# Mutating a minibinder against a FimB/Mfa2 family fimbrial subunit

Our target was a FimB/Mfa2 family fimbrial subunit from *Phocaeicola barnesiae*.

Target sequence: GTARALTDFINPLPDYLYSGTERITVMADDTLRMNLDVTQRVRDLHIELTVTEGAPERIAAITGTLSGVAEAYDLRNETLYGEAVSTRPTFTRDGDKVSADLRLLGTMGDAQTLSILLTFSNGDTQSIESDLTEVLAGFNGSTDPFTLTGNLRTPVEGGFSGSIDGWQQADGGYADAH

Starting minibinder: EKIFAYEYEITIEAIEPEKGKKRLKLNIDLRIPAEKIDLDKFDIKVPIKTEDGKEILVIIHFEKIYKKEKN

Predicted structure:
């Protein structure tokens, strides 16, 4: 039958899954010697935001969700399986950099949305929703680490929402035309 | 006691908390008890050591293959 490994959709850092399939002949009560090849099915996603507006030191906490990720992997058919679900990245701040690491089976569904809640030292908050569908469109094509960078804007003035712009993949892929 | 052989499709999974290579080669020796050969499906759990000395648990899912040819 089909075996599945499920991503804990609350936990952004599940253990690494390896899998493979083979066809073999088994003799009862004899030694079965197998040389099996298994492949990593989980891809690292690193998100790095640079605070380009506002005062990063006022950020006391960052919570977020990433929607549109796969809940399971079909080991037999070697495909993503199940529903599009959400996971909760853990963000940390170092100076003007805000980053999170995730481990995903892949993206799933029509859209990927990053939602972030910033909590400031005085207790005020800013909410941000950012559409990652386009920048993650190639995510399922490889198991190489995948890094996204963007600019986080968090105005100090009251009444303004935060925002993220300038998303790009920064893993050393070509942006060089010449 | 009768010795018999069947063809199986197997699926292999392993869970490792630390990132390793993208592909792993696993060398596994097993003895399959006769009573398991009577089943259409069964699983075997195998602890193995990686080349860097970590022990991981491998789960091998066996499913018996029946030929679907006409005649």
């Amino acid at each position: 039958g089909t075996a599945r490994a499920l991503t804990d959709f609350i936990n952004p850092l599940p253990d690494y899954l390896y899998s493979g399939t083979e066809r073999i002949t088994v003799m009862a009560d004899d030694t079965l010697r197998m040389n099996l090849d298994v492949t990593q099915r989980v891809r690292d996603l690193h998100i790095e935001l640079t605070v380009t507006e506002g005062a990063p030191e006022r950020i006391a906490a960052i919570t977020g969700t990433l929607s549109g990720v796969a809940e399971a992997y079909d080991l037999r058919n070697e495909t993503l399986y199940g529903e599009a679900v959400s996971t909760r990245p853990t963000f940390t701040r170092d100076g003007d950099k805000v980053s999170a690491d995730l481990r995903l089976l892949g993206t799933m569904g029509d859209a990927q949305t990053l939602s972030i809640l910033l909590t400031f030292s005085n207790g005020d908050t800013q909410s941000i929703e950012s559409d990652l569908t386009e920048v993650l469109a190639g995510f399922n094509g490889s198991t190489d680490p995948f890094t996204l960078t963007g600019n986080l804007r968090t105005p100090v003035e009251g009444g303004f929402s935060g925002s993220i712009d300038g998303w790009q993949q920064a893993d050393g892929g070509y942006a060089d035309a010449h | 006691e009768k010795i018999f052989a069947y063809e199986y499709e197997i699926t292999i999974e392993a869970i490792e908390p630390e990132k390793g290579k993208k592909r792993l080669k696993l060398n596994i020796d097993l003895r399959i008890p006769a009573e398991k050969i009577d089943l259409d499906k069964f699983d075997i759990k195998v602890p193995i050591k990686t080349e860097d000395g970590k022990e991981i648990l491998v789960i091998i899912h066996f499913e018996k293959i029946y030929k679907k040819e006409k005649n």

None of these binders was made or tested, so every structure and outcome is a computed prediction.

## Round 1: Tyr8→Phe

Under Tyr8→Phe, predicted affinity hardly moved. Either ring lay against target Val26, and the backbone hydrogen bond to target Ile24 survived, so the hydroxyl seemed dispensable. The starting design remained our template, the best design so far and the basis for the next mutation.

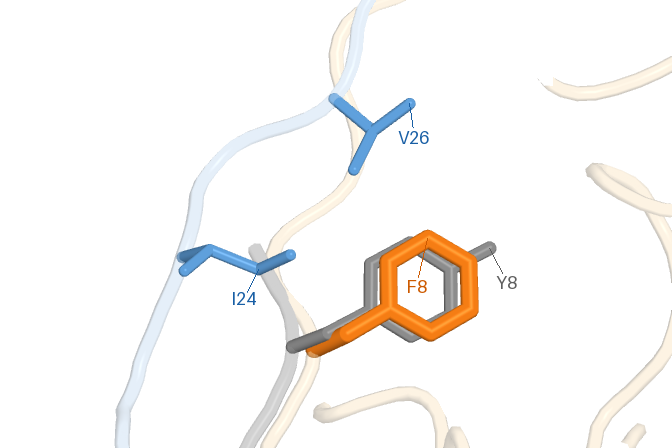
Tyr8→Phe near target Ile24 and Val26, with the old side chain gray, the new one orange and target residues blue. Here and below, any dashes link polar atoms that lie close in one sampled model; some don't hold up in repeat predictions, and the text doesn't count them.

## Round 2: Glu18→Trp + Ile37→Tyr

In our computational screen, Glu18→Trp + Ile37→Tyr was predicted to leave binding about unchanged, and we kept the template. Loop residue 18 still only grazed target Tyr16, while residue 37 still rested on target Val26 and Ala28. The larger rings found no new partners.

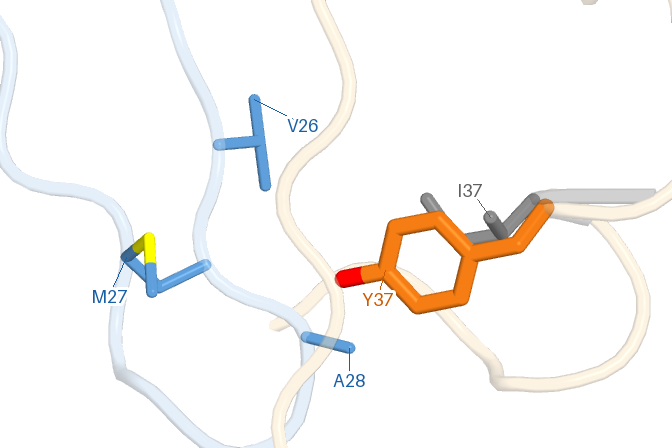
Ile37→Tyr beside target Val26, Met27 and Ala28.

## Round 3: Phe62→Glu + Ile65→Leu

The Phe62→Glu + Ile65→Leu variant's predicted affinity decreased, so it was dropped. Binder Phe62 had covered target Ile24 and Leu32, whereas glutamate made no lasting contact. Leu65 preserved the packing on target Arg23. That made the charge facing a hydrophobic patch the likelier cause, though neither mutation was tried alone.

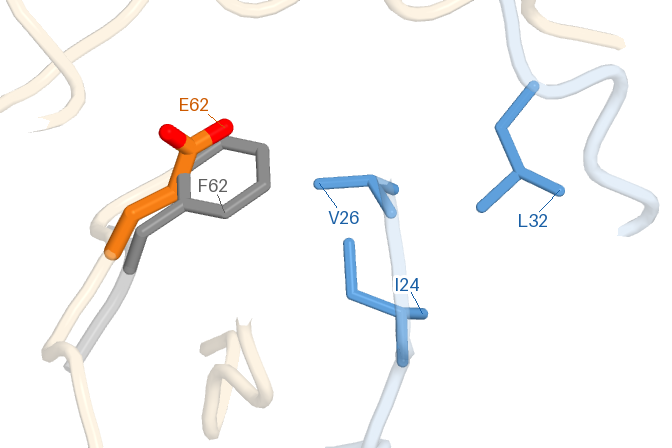
Phe62→Glu with target Ile24, Val26 and Leu32.

## Round 4: Tyr6→Thr + Glu7→Tyr

Following Tyr6→Thr + Glu7→Tyr, the target was expected to be bound worse than by the template, which stayed. Residue 6 kept its backbone bond to target Val26. But residue 7 came off target Arg23, and binder Glu9 lost its salt bridge to target Arg76. Perhaps those arginines needed acidic neighbors.

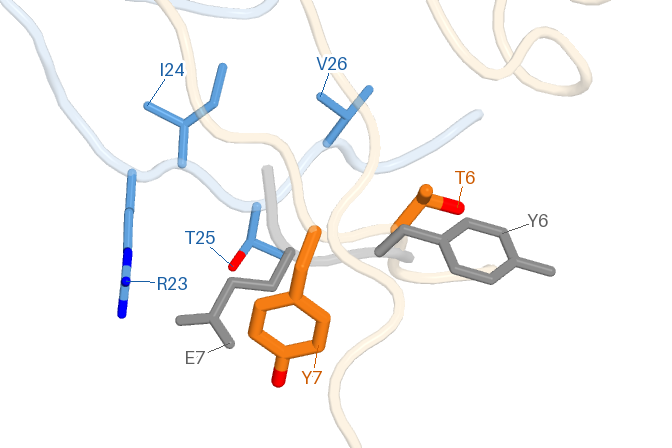
Tyr6→Thr + Glu7→Tyr along target Arg23 through Val26.

## Round 5: Ile10→Leu + Lys21→Tyr

Under Ile10→Leu + Lys21→Tyr, computed affinity stayed about level, and the template stood. Binder Leu10 held on to target Glu22 and Ile24 but not Leu36. Binder Tyr21 added packing on target Tyr18 and a backbone bond to Gln40. Gains and losses may have offset each other.

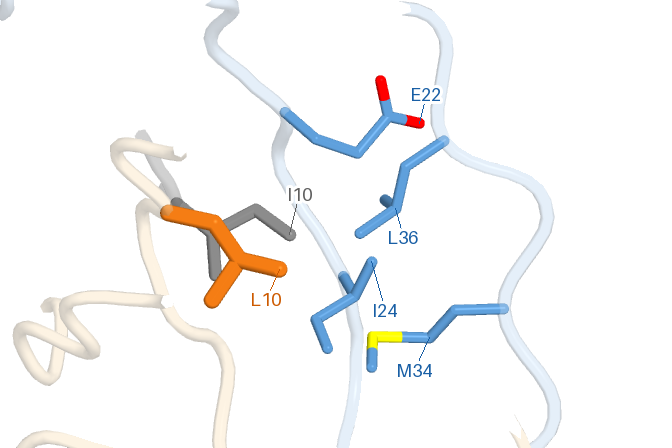
Ile10→Leu among target Glu22, Ile24, Met34 and Leu36.

## Round 6: Thr11→Glu + Glu63→Ile

Our screen predicted essentially unchanged binding for Thr11→Glu + Glu63→Ile, so neither was kept. Residue 11 left target Thr21 while staying on Leu75 and Arg76. Residue 63 gave up its salt bridge to that arginine, which suggested the pairing was not essential.

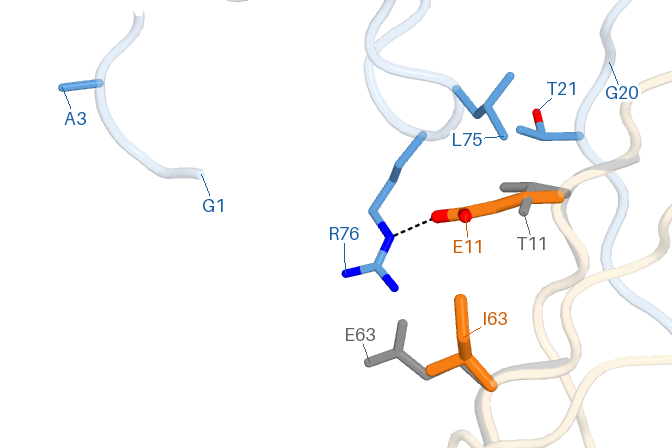
Thr11→Glu + Glu63→Ile near target Thr21, Leu75 and Arg76.

## Round 7: Glu7→Leu + Leu26→Val

The Glu7→Leu + Leu26→Val variant's modelled affinity fell sharply, and we discarded it. Binder Leu7 merely brushed target Arg23. Binder Val26 kept its backbone bond to target Leu36, but the shorter side chain no longer reached Val38. Losing either the acid or the hydrophobic reach could have hurt, and this pair could not separate them.

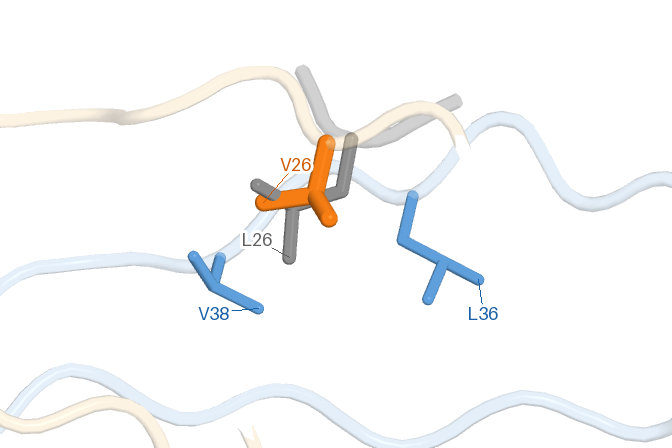
Leu26→Val opposite target Leu36 and Val38.

## Round 8: Glu16→Gln + Ala34→Glu

Following Glu16→Gln + Ala34→Glu, the target was predicted to be bound better, and both mutations entered the template. Residue 16 kept its backbone bond to target Tyr16, while residue 34 lost its bond to target Asp29. Elsewhere, binder Glu13, Pro17 and Leu30 settled onto target Leu17, Asp15 and Leu32, respectively, but other contacts vanished. That mixed picture singled out neither mutation.

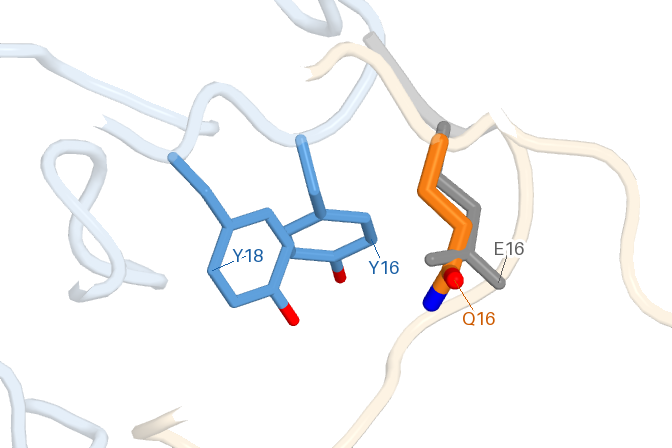
Glu16→Gln beside target Tyr16 and Tyr18.

## Round 9: Leu24→Lys

Under Leu24→Lys, predicted affinity held roughly steady, leaving the template as it was. Lysine still leaned on target Tyr18 and kept the backbone bond to target Val38, though it stopped packing on that valine. Apparently this position did not require a hydrophobic residue.

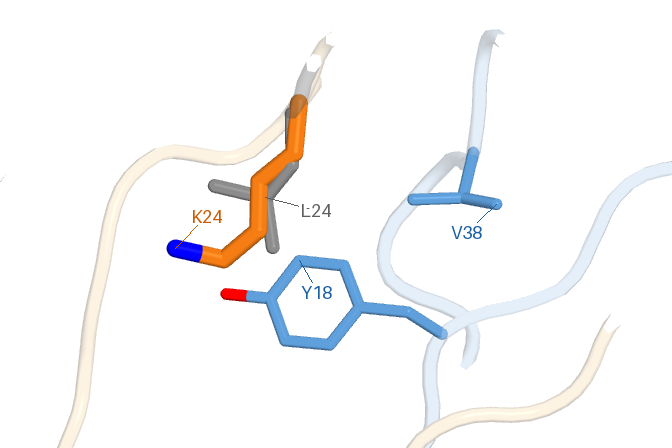
Leu24→Lys with target Tyr18 and Val38.

## Round 10: Phe4→Glu

In our screen, Phe4→Glu was predicted to make little difference to binding, and it was not adopted. The backbone bond to target Ala28 disappeared, leaving only a glancing contact. This end of the binder's first strand seemed to tolerate some loosening.

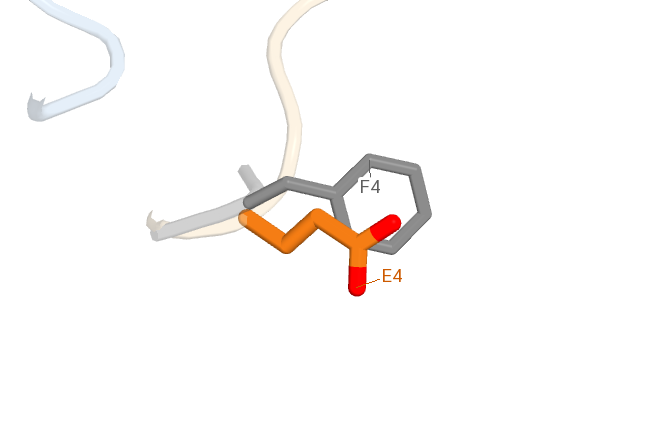
Phe4→Glu, with no target residue near enough to draw.

## Round 11: Ile56→Ala

The Ile56→Ala variant's predicted affinity increased, making it the template. Yet neither side chain made steady contact with the target. Binder Ile15, Gln16 and Arg31 gained packing on target Leu17, Tyr18 and Asp30, respectively, while binder Leu24 lost its packing on target Val38. The fold may have adjusted, but the contacts gave no direct explanation.

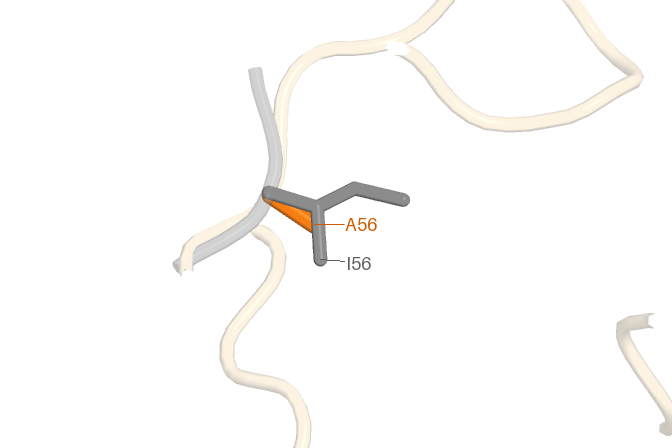
Ile56→Ala, with no target residue within drawing range.

## Round 12: Asp29→Glu

Following Asp29→Glu, the target was expected to be bound about as well as by the template, which we retained. The longer acid reached target Thr31 and formed a salt bridge with Arg33. Such pairs often gain little, because the charges must give up contact with water.

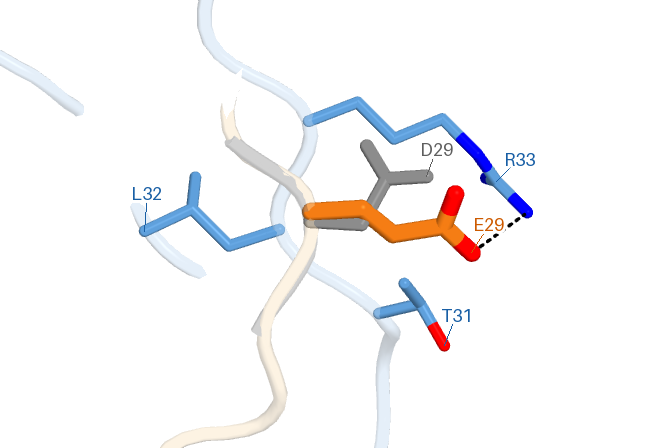
Asp29→Glu alongside target Thr31, Leu32 and Arg33.

## Round 13: Glu1→Gly + Ile15→Tyr

Under Glu1→Gly + Ile15→Tyr, modelled affinity scarcely shifted, and neither mutation went forward. Residue 1 had no stable target contact in either form. Binder Tyr15 lay on target Asp15 and Leu17 just as isoleucine had, so the extra bulk seemed to add little.

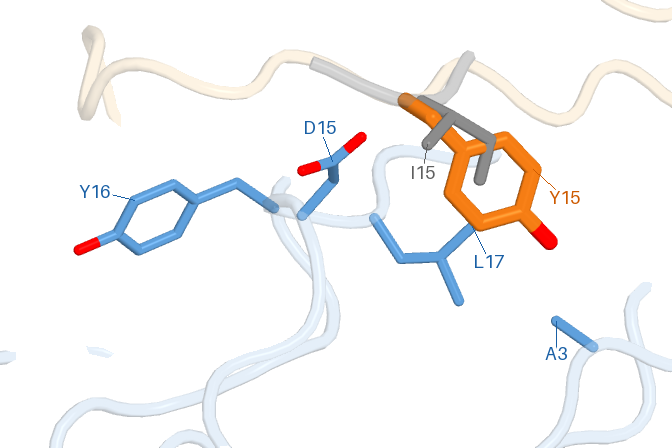
Ile15→Tyr near target Asp15, Tyr16 and Leu17.

## Round 14: Ile28→Asp + Leu30→Met

Our screen predicted that Ile28→Asp + Leu30→Met weakened binding, so the template stayed. Binder Met30 reproduced leucine's contacts with target Leu32 and Met34. Binder Asp28 kept the backbone bond to Met34 but lost the side-chain packing. A short, charged group beside methionine was the more plausible problem, although the mutations came together.

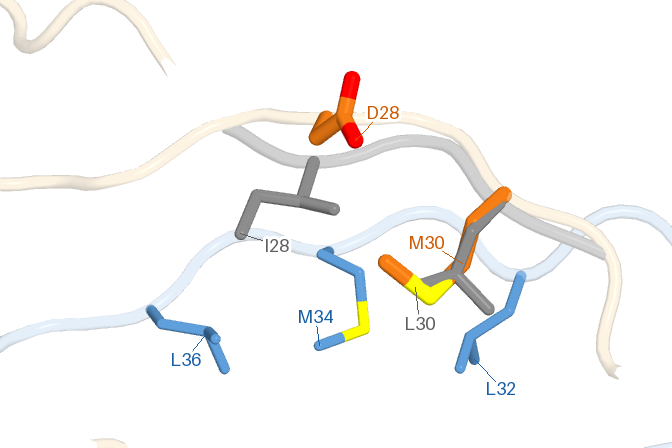
Ile28→Asp + Leu30→Met facing target Leu32, Met34 and Leu36.

## Round 15: His61→Asn

The His61→Asn variant's computed affinity was roughly maintained, and we kept histidine. It had only skimmed target Leu75, and asparagine only skimmed target Arg76, so there was probably little here to lose.

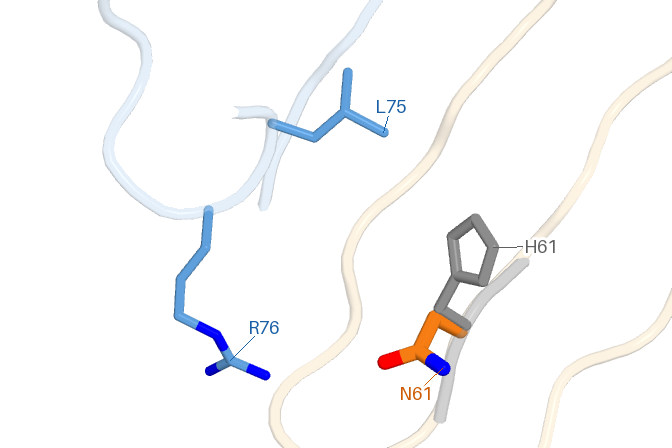
His61→Asn near target Leu75 and Arg76.

## Round 16: Thr11→Ile + Leu24→Gln

Following Thr11→Ile + Leu24→Gln, the target was predicted to be bound better, and the pair joined the template. In the preceding template, Thr11 had packed only on target Leu75; isoleucine also reached Thr21 and Arg76. Binder Gln24 preserved leucine's contacts with target Tyr18 and Val38, and binder Glu7 gained a salt bridge to target Arg23.

Like threonine, isoleucine has a branched shape suited to strands, but it offers more nonpolar surface. That was a plausible explanation, though no variant isolated it.

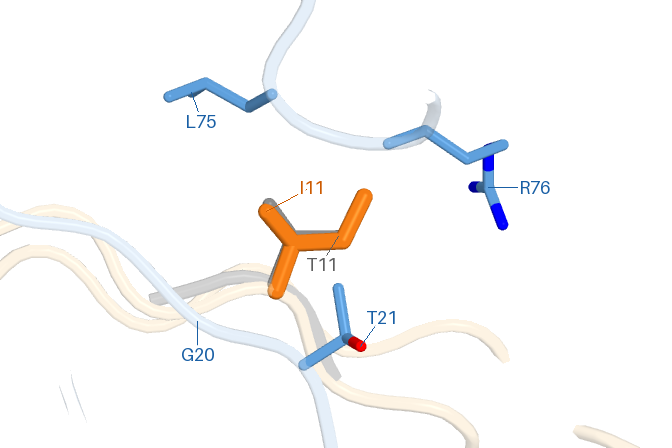
Thr11→Ile among target Gly20, Thr21, Leu75 and Arg76.

## Round 17: Asp29→Gln

Under Asp29→Gln, predicted affinity barely changed, and aspartate stayed. Glutamine packed on target Thr31 and Arg33 without the salt bridge to Arg33. Together with the earlier glutamate, this suggested that charge at binder position 29 mattered little.

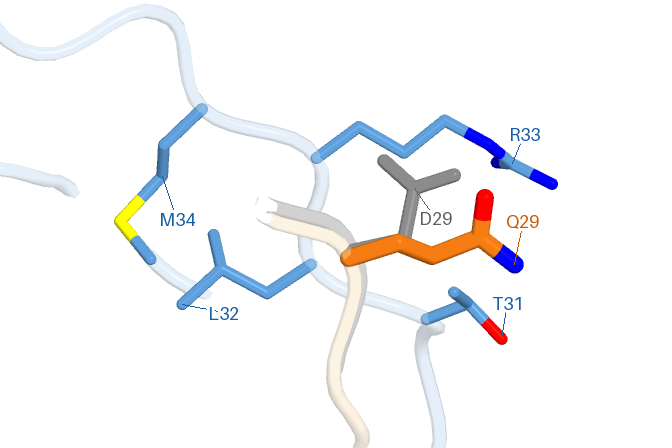
Asp29→Gln along target Thr31 through Met34.

## Round 18: Lys25→His + Glu63→Tyr

In our screen, Lys25→His + Glu63→Tyr was predicted to leave binding much the same, so the template stood. Residue 25 traded its salt bridge with target Asp37 for a hydrogen bond and came off target Asn35. Residue 63 again lost its bridge to target Arg76. Neither ion pair appeared indispensable.

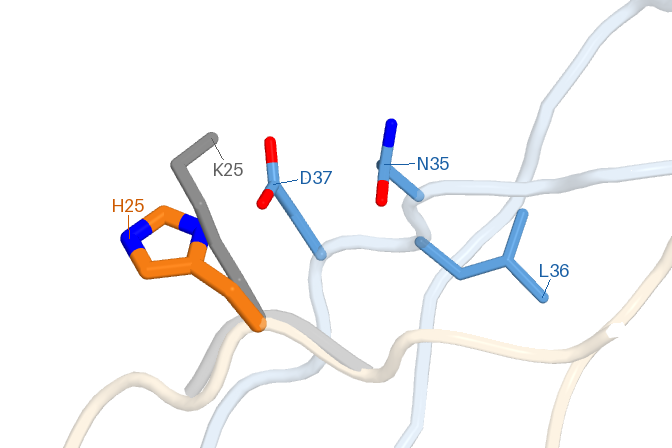
Lys25→His beside target Asn35, Leu36 and Asp37.

## What this target wanted from a binder

The best design came from round 16 and carried Thr11→Ile + Glu16→Gln + Leu24→Gln + Ala34→Glu + Ile56→Ala. It was predicted to bind far better than the start, with a confidently modelled interface.

Final sequence: EKIFAYEYEIIIEAIQPEKGKKRQKLNIDLRIPEEKIDLDKFDIKVPIKTEDGKEALVIIHFEKIYKKEKN

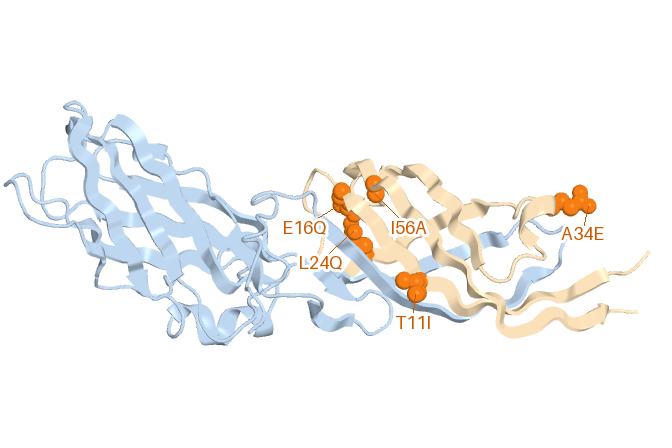
The whole final complex, with the target pale blue, the binder pale orange and side chains that differ from the start as orange spheres.

So what should we take away? The predictions favored a binder whose first two strands paired with the target backbone, one along target Tyr16 to Ala28 and the other along Leu32 to Val38. Those bonds seemed to need hydrophobic support. Binder Ile10 lay on target Ile24, Ile12 and Leu26 on target Val38, Ile28 and Leu30 on target Met34, and Phe62 on target Leu32. The favored design also placed nonpolar Ile11 against target Thr21, Leu75 and Arg76, and acidic Glu7 and Glu9 opposite target Arg23 and Arg76.

Binder position 24 accepted polar side chains, the salt bridges from positions 25, 29 and 63 looked replaceable, and larger rings at 15, 18, 21 and 37 brought no evident gain. Alanine at 56 helped predicted binding without a steady contact, so positions outside the interface also deserved attention.

The predictions disfavored variants that put acids at hydrophobic positions 28 or 62, shortened Leu26, or replaced Glu7 with a bulky uncharged residue. Each warning came from paired mutations, but together they favored keeping the hydrophobic surface covered and an acid beside target Arg23.